Review of a nanobody against a Chloroflexota DinB-like protein

A helical arginine, touched by both CDR1 and CDR3 of the starting nanobody, marked the binding site on the target, a DinB-like domain-containing protein from Chloroflexota. All structures and binding effects here were computed rather than measured, and may be mistaken.

Target sequence: MGVGTISNAVYDRIGGVLERALTGLTLEQLTTQPAGPESNPIGWVAWHLARTQDHNYSILLNKPSLWVEKKWHEQFNLPENTGTGNGDSLEIVRAFDPINSDMLLSYFKAARERSREFLDNLTEEDLDSPSPESMRERDQILKVTIARVTGDLMQHIGQIAYIRGLVDEHGWYGA

Starting nanobody, numbered sequentially rather than by an antibody scheme: DVQLQASGGGSVQAGGSLRLSCVASQNDTSGYVMGWYRQVPGSQRERVALIGPHIIRYAGSVEGRFTISRDNAKNSIYLQMNNLKPEDSAVYYCRAVYGFSYWGQGTQVTVSS

This is the structural model for those sequences.
């Protein structure tokens, strides 16, 4: 049993919830701010979730992000140098075009391949090794970096699940 | 509710120009993100241009040819479409976002070769 087994199970659950939450949503439902004009729409949070997974696990693998390398920025009609969404103003959030649910899910699946690659090859010796230099301001030790990234993604899927209930109030989780 | 009324569509030969207008019923739309989408029958709506208080975004296929602008005093946005191509033919929809999102009725743009 590899040391990444529990983390992989968490990411698989995130994927299952994301698929159930987004499948069948219209562009209107993906872009509305149902909790009020200062809240995030579900489409932006889903993009942010996928973009953040891509970003962090690409750094951990010492690879260019999929955003750049596989030109996901072109699929979303955004610049190559687009950030992860952290600190985005409300007008940027309101302007975000998720394209459709299938695009968001496809980007998550690509990013999930990055996290799976990293976690499948994670060893016990790796856990106490230093984090990548670019991440050390936040976390010095790799296992703490992995825990922070995983926890951050869990927070976002929780936000998505909550917003989904506001968009369509019944049955989405298990019909 | 915000009502959006789009106008200015029509028929034009390739290389020509059209200017679309969209007026909102709301007295103050300055905080809204507004923009234009287009749709060809059988396809999904695609973003053409957006304008917010501090940002402007264009689809790559129209950049350099189309210009979006905003007149807050008239609660209106405009799309100046220059050097039109047959592939620009579509129904164009105005959209506004602030909390909910609102769509205008479409205006047809037809570009003949």
């Amino acid at each position: 049993m590899g040391v990444g087994t529990i983390s992989n199970a968490v990411y698989d659950r995130i994927g299952g919830v994301l698929e159930r939450a987004l499948t069948g949503l219209t562009l209107e439902q993906l872009t509305t701010q149902p909790a009020g004009p200062e809240s995030n729409p579900i489409g932006w949070v889903a993009w942010h979730l996928a973009r953040t997974q891509d970003h962090n696990y690409s750094i951990l693998l010492n690879k260019p992000s999929l955003w750049v390398e596989k030109k996901w920025h072109e699929q979303f009609n955004l610049p190559e140098n687009t950030g992860t969404g952290n600190g985005d103003s409300l007008e940027i959030v309101r302007a975000f075009d998720p394209i459709n649910s299938d695009m968001l899910l496809s980007y998550f699946k690509a990013a999930r391949e990055r996290s799976r690659e990293f976690l499948d090859n994670l060893t016990e010796e790796d856990l106490d090794s230093p984090s990548p230099e670019s991440m050390r301001e936040r976390d010095q030790i790799l296992k703490v970096t992995i825990a922070r990234v995983t926890g951050d993604l869990m927070q976002h899927i929780g936000q998505i699940a909550y917003i989904r209930g506001l968009v369509d109030e019944h049955g989405w989780y298990g019909a | 509710d915000v009502q959006l009324q789009a106008s200015g569509g029509g028929s034009v030969q390739a290389g020509g120009s059209l200017r679309l207008s969209c007026v909102a019923s709301q007295n103050d739309t300055s905080g809204y993100v507004m923009g234009w989408y287009r749709q060809v029958p059988g396809s999904q709506r695609e973003r053409v241009a957006l304008i917010g208080p501090h940002i402007i975004r264009y689809a790559g296929s129209v950049e350099g040819r189309f210009t979006i602008s905003r007149d807050n005093a008239k609660n209106s946005i405009y799309l100046q479409m220059n050097n039109l191509k047959p592939e620009d033919s579509a129904v164009y929809y105005c959209r506004a976002v602030y909390g909910f999102s609102y769509w205008g009725q479409g205006t047809q743009v037809t570009v003949s070769s």

At the start, the binder's CDR2 lay against target Glu91 and Ala95, while CDR3 reached Arg94 and the stretch from Glu28 to Pro37. Framework residues met target Leu27, Glu28, Asp97 and Asn100. Each mutant was made from, and compared with, the best design so far, called the baseline.

1. Changing binder Gly99 to Glu greatly decreased predicted affinity. This CDR3 glycine had hydrogen-bonded through its backbone to target Gln33. The mutant had no reliable binding pose, so any cost of placing a charge against that loop remained an inference.

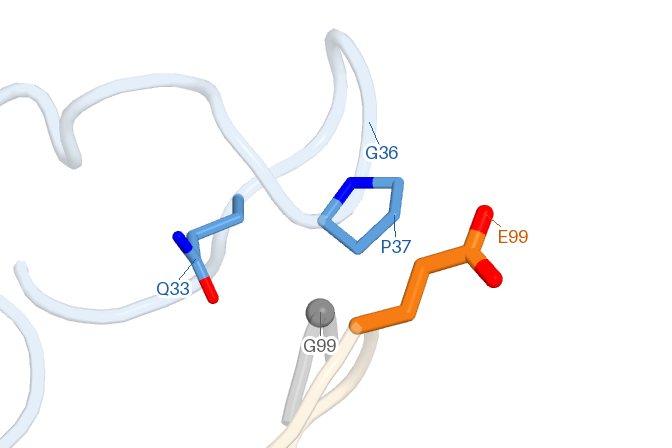
Gly99 to Glu, with the old residue in gray, the new in orange, and target Gln33, Gly36 and Pro37 in blue. Here and below, any dashes link polar atoms that lie close in one sampled model; the discussion ignores those that don't recur across predictions.

2. With Leu50 to Pro and Ser101 to Lys, modelled binding trailed the baseline by far. Leu50 had rested against target Ala95, and Ser101 had hydrogen-bonded to target Glu28. No convincing complex emerged. Proline may have distorted its strand, but neither edit was tested alone.

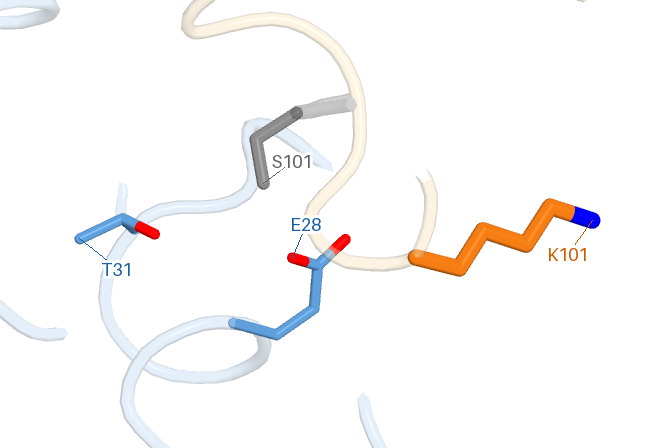
Ser101 to Lys, overlaid on the earlier pose, with target Glu28 and Thr31.

3. Val97 to Trp with Gly99 to Leu seemed strongly unfavorable to computed binding. Val97 had leaned on target Arg94, and Gly99 had bonded to target Gln33. The added hydrophobic bulk may have fitted poorly, though the mutant could not be placed well enough to tell.

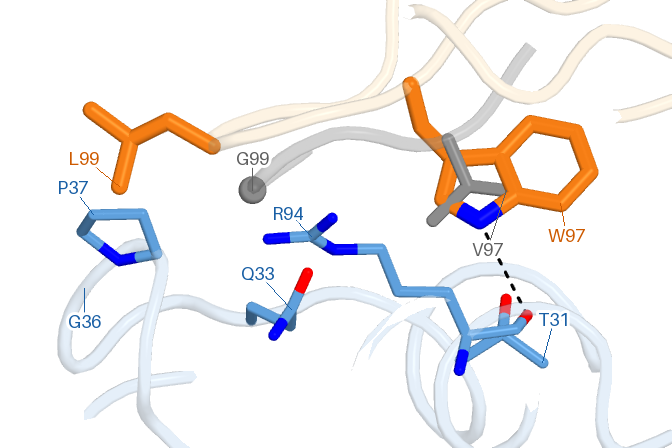
Val97 to Trp and Gly99 to Leu, with target Thr31, Gln33, Pro37 and Arg94.

4. Gly52 to Pro and Phe100 to Tyr were evaluated together, and the prediction was strongly unfavorable. The original residues had only grazed target Glu91 and Thr32, respectively. Such light contacts did not explain the loss of a dependable pose.

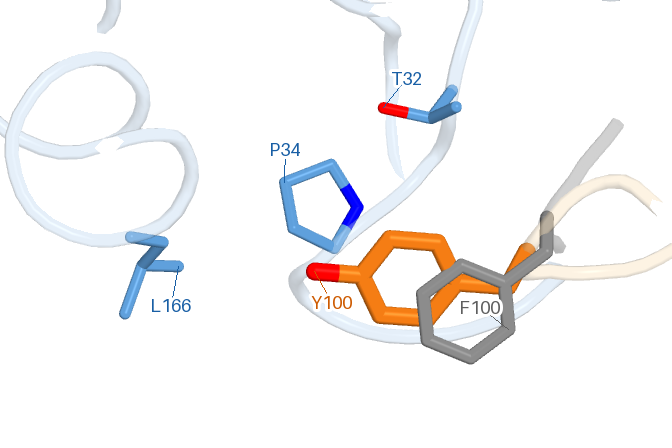
Phe100 to Tyr, with target Thr32, Pro34 and Leu166.

5. For Gly52 to Tyr with Gly99 to Leu, expected affinity was severely compromised. The glycines had bordered target Glu91 and Gln33, and the new contacts could not be established. Leu99 had now appeared in two poor mutants, but always with another edit.

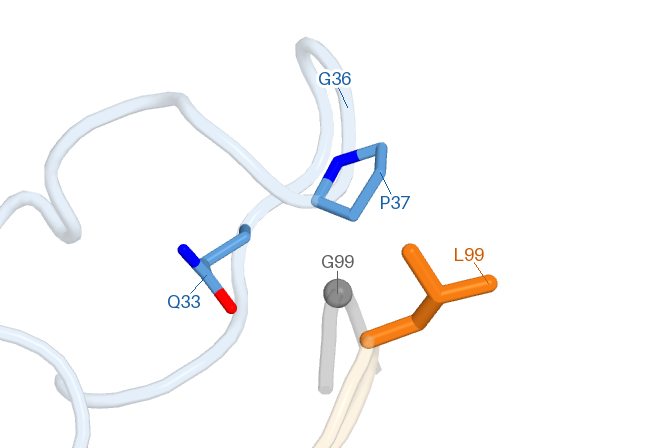
Gly99 to Leu, with target Gln33, Gly36 and Pro37.

6. Introducing Val97 to Asn and Gly99 to Gln increased predicted affinity, and both edits entered the baseline. Asn97 exchanged valine's packing for a hydrogen bond to the backbone of target Arg94. Gln99 kept the backbone pairing with target Gln33, bonded to that backbone through its side chain, and lay along Gln33, Gly36 and Pro37. Neutral amides plausibly suited these exposed peptide groups, though the credit could not be divided. Elsewhere, binder Tyr98 gained a backbone bond to target Arg94 as binder Gly31 lost one. Binder Val33 left target Glu91, and binder Ser101 lost its bond to target Glu28.

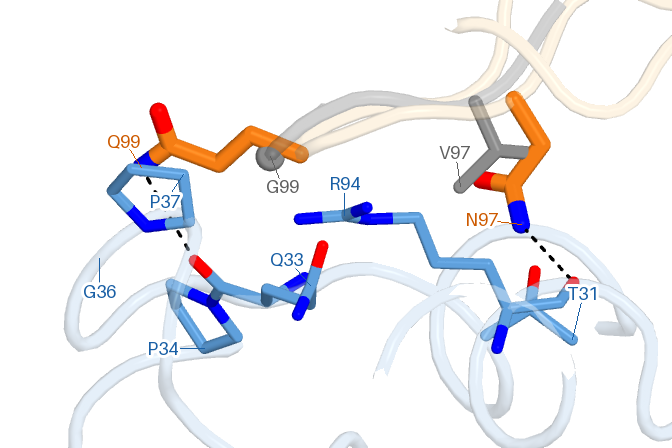
Val97 to Asn and Gly99 to Gln, with target Gln33, Gly36, Pro37 and Arg94.

7. Modelled binding by the Asn97 to Ser mutant fell far behind the baseline. Serine may have been too short to reach the backbone of target Arg94 as asparagine had, but there was no trustworthy pose to check.

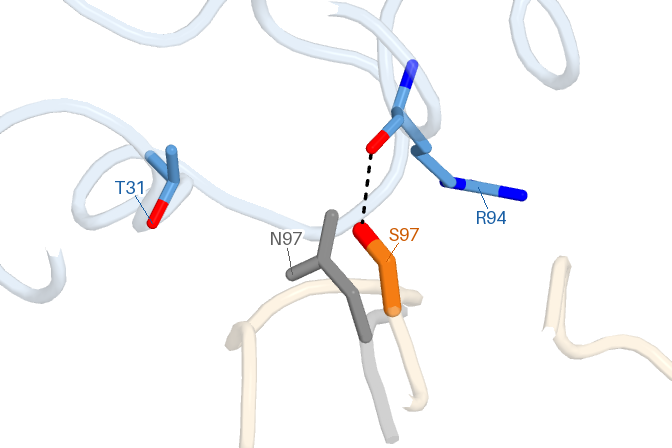
Asn97 to Ser, with target Thr31 and Arg94.

8. Arg57 to Leu appeared highly unfavorable to predicted binding. In the baseline, this CDR2 arginine had lain against target Leu78. The mutant found no settled placement, suggesting that arginine supplied reach or polarity beyond a simple hydrophobic contact.

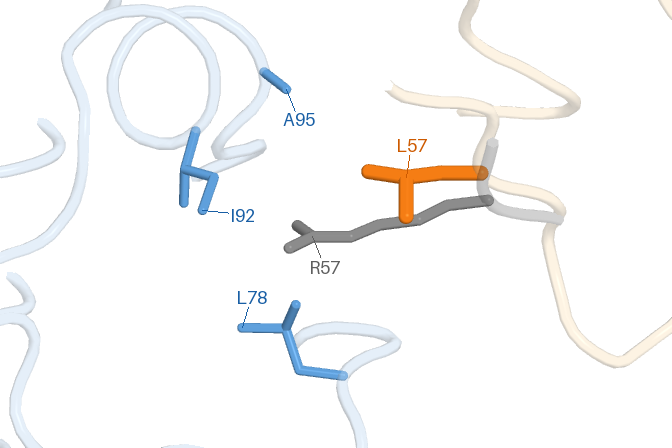
Arg57 to Leu, with target Leu78, Ile92 and Ala95.

9. Phe100 to Tyr was evaluated alone, and the computed call was neutral, so it was not kept. The CDR3 ring's contact with target Thr32 became marginal. This tolerance pointed toward Pro52 as the problem in mutant 4, although the baseline had since changed.

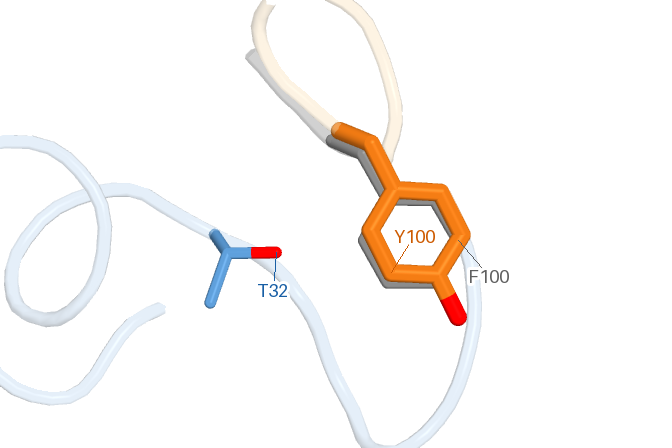
Phe100 to Tyr, with target Thr32.

10. For Asn97 to Thr, expected affinity was essentially unaltered, and Asn97 stayed. Threonine only brushed target Arg94, and the bonds to it from binder positions 97 and 98 disappeared. Binder Arg47 moved its hydrogen bond from the backbone of target Asn77 to that of Ala95. A lost bond alone therefore could not explain serine's result; threonine's branching may have supported the loop better.

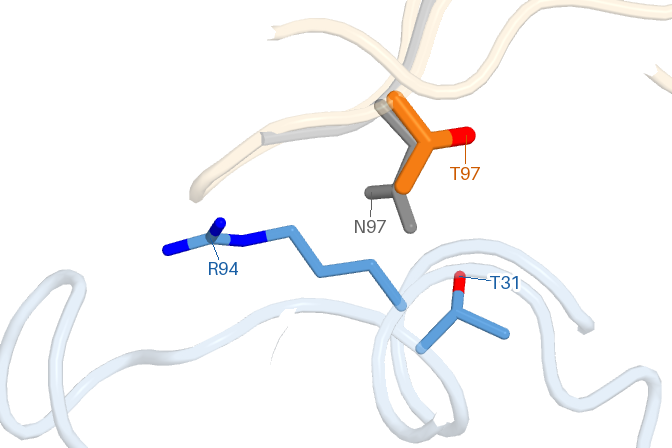
Asn97 to Thr, with target Thr31 and Arg94.

11. Changing Arg57 to Tyr sharply decreased predicted affinity. No credible complex showed whether the ring could take over the contact with target Leu78. Both uncharged replacements had now fared badly, hinting that arginine's charge or flexible length mattered.

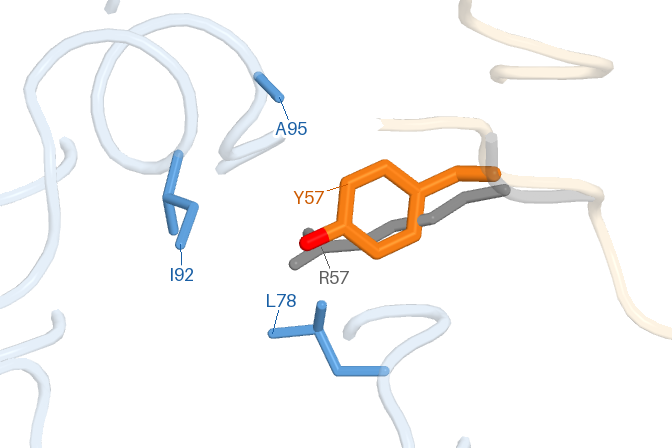
Arg57 to Tyr, with target Leu78, Ile92 and Ala95.

12. With Val33 to Leu and Arg95 to Gly, modelled binding lagged far behind the baseline. Val33 in CDR1 had touched target Arg94 and Ala95, while Arg95 in CDR3 had both pressed against and hydrogen-bonded to target Thr31. Removing that arginine was a plausible cause, but the edits were not separated and the pose was uncertain.

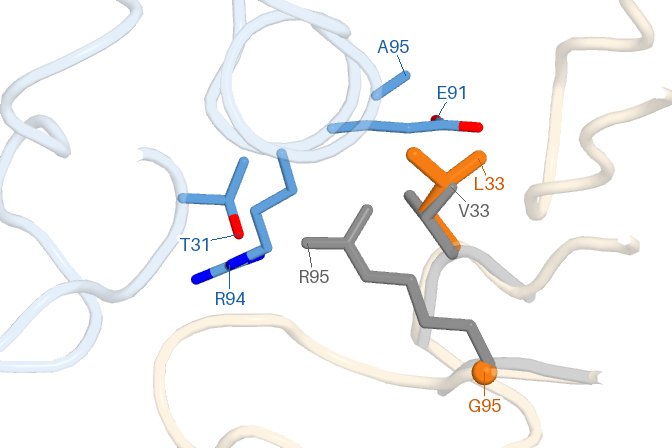
Val33 to Leu and Arg95 to Gly, overlaid on the earlier pose, with target Thr31, Glu91, Arg94 and Ala95.

13. Tyr98 to Arg seemed unfavorable to computed binding. The ring had rested on target Pro37 and Arg94, whereas the new side chain put a positive charge near Arg94, probably causing repulsion. The binder shifted, gaining contacts to target Ala95 through Arg47 and Ile55, and to target Asn77 through Gly60. Its Val33, Gln44 and Arg47 lost contacts with target Ala95, Asn100 and Asn77, respectively.

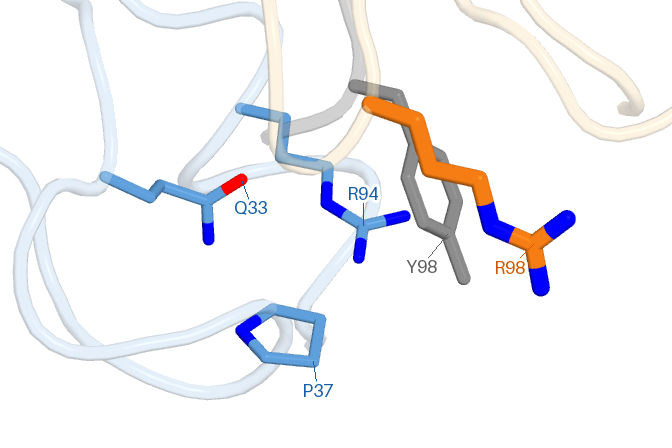
Tyr98 to Arg, with target Gln33, Pro37 and Arg94.

14. Leu50 to Ala and Gln99 to Asp were assessed together, and the prediction was strongly unfavorable. Both edits shortened side chains that had covered the target, at Ala95 and the Gln33 loop. No clear pose resulted. The acid echoed mutant 1, but either edit could have been responsible.

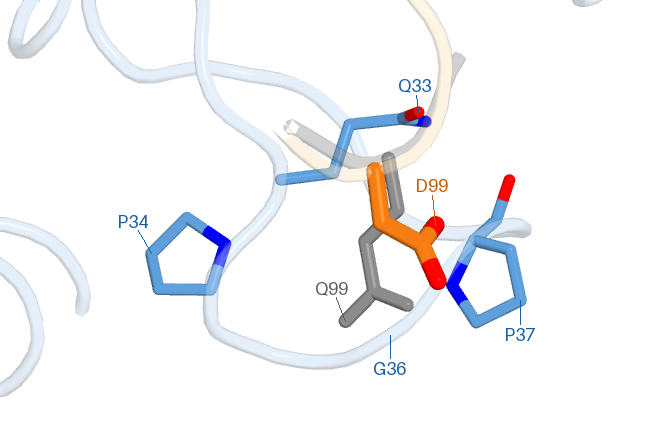
Gln99 to Asp, overlaid on the earlier pose, with target Gln33, Pro34, Gly36 and Pro37.

15. For Leu50 to Tyr, expected affinity was improved, and the edit joined the baseline. Tyrosine still sat against target Ala95, perhaps covering that small residue more fully. Binder Arg57 gained packing against target Pro79, and binder Arg47 switched from the backbone of target Asn77 to that of Ala95. Binder Tyr98 lost its backbone bond to target Arg94.

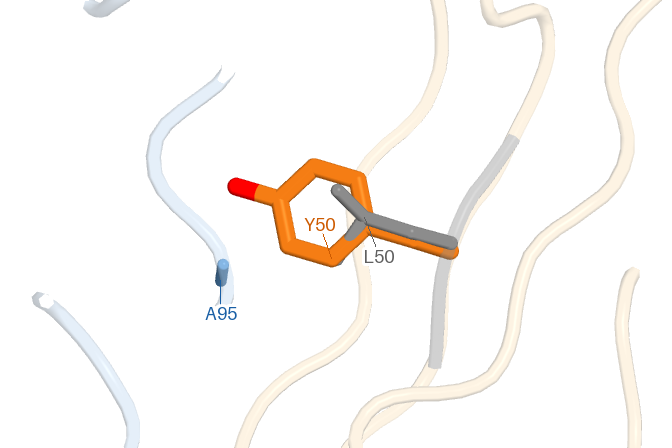
Leu50 to Tyr, with target Ala95.

16. Introducing Tyr58 to Trp and Asn97 to Gln increased predicted affinity, and both were kept. Neither residue at CDR2 position 58 touched the target consistently, and Gln97 preserved the bond to the backbone of target Arg94. Target Glu28 gained a salt bridge from binder Arg95 and recovered its bond from binder Ser101, while binder Val33 came away from target Arg94. The benefit may thus have been indirect, and could not be assigned to either edit.

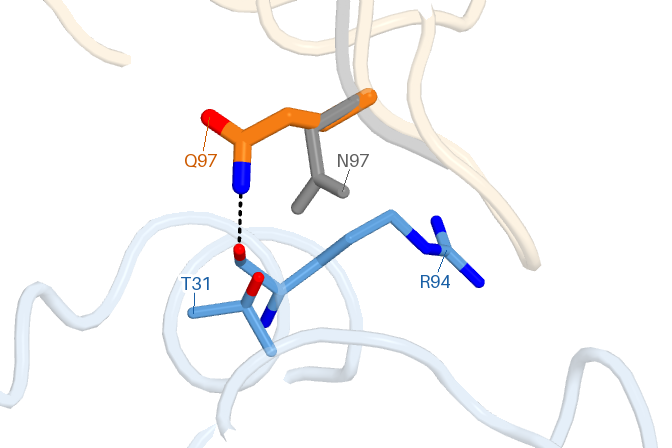
Asn97 to Gln, with target Thr31 and Arg94.

Mutant 16 was the best design overall, carrying Leu50 to Tyr, Tyr58 to Trp, Val97 to Gln and Gly99 to Gln. Its interface was modelled with confidence, and its predicted binding far surpassed that of the start.

Final sequence: DVQLQASGGGSVQAGGSLRLSCVASQNDTSGYVMGWYRQVPGSQRERVAYIGPHIIRWAGSVEGRFTISRDNAKNSIYLQMNNLKPEDSAVYYCRAQYQFSYWGQGTQVTVSS

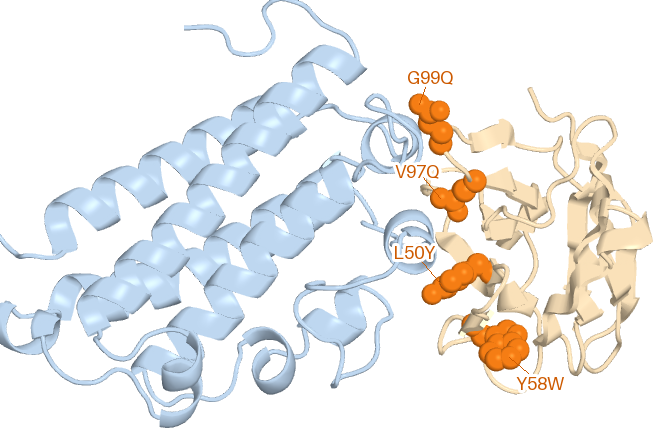
The whole final complex, with the target pale blue, the binder pale orange, and side chains that differ from the start as orange spheres.

The predictions favored neutral amides at binder positions 97 and 99, bonding to the target backbone at Arg94 and Gln33. They also favored tyrosine at 50 over target Ala95, tyrosine at 98 against target Arg94, and arginine at 57 along target Asn77 to Pro79. In the final model, binder Arg95, Ser101 and Trp103 converged on target Glu28, binder residues 53 to 55 held target Glu91, and framework Gln44 and Arg47 added hydrogen bonds, though none of these was varied alone. The predictions argued against an acid at binder position 99, serine at 97, leucine or tyrosine at 57, and a positive charge at 98 beside target Arg94. Less certainly, since they came only in paired edits, proline in CDR2, leucine at 99 and removal of the side chain at 95 also looked best avoided.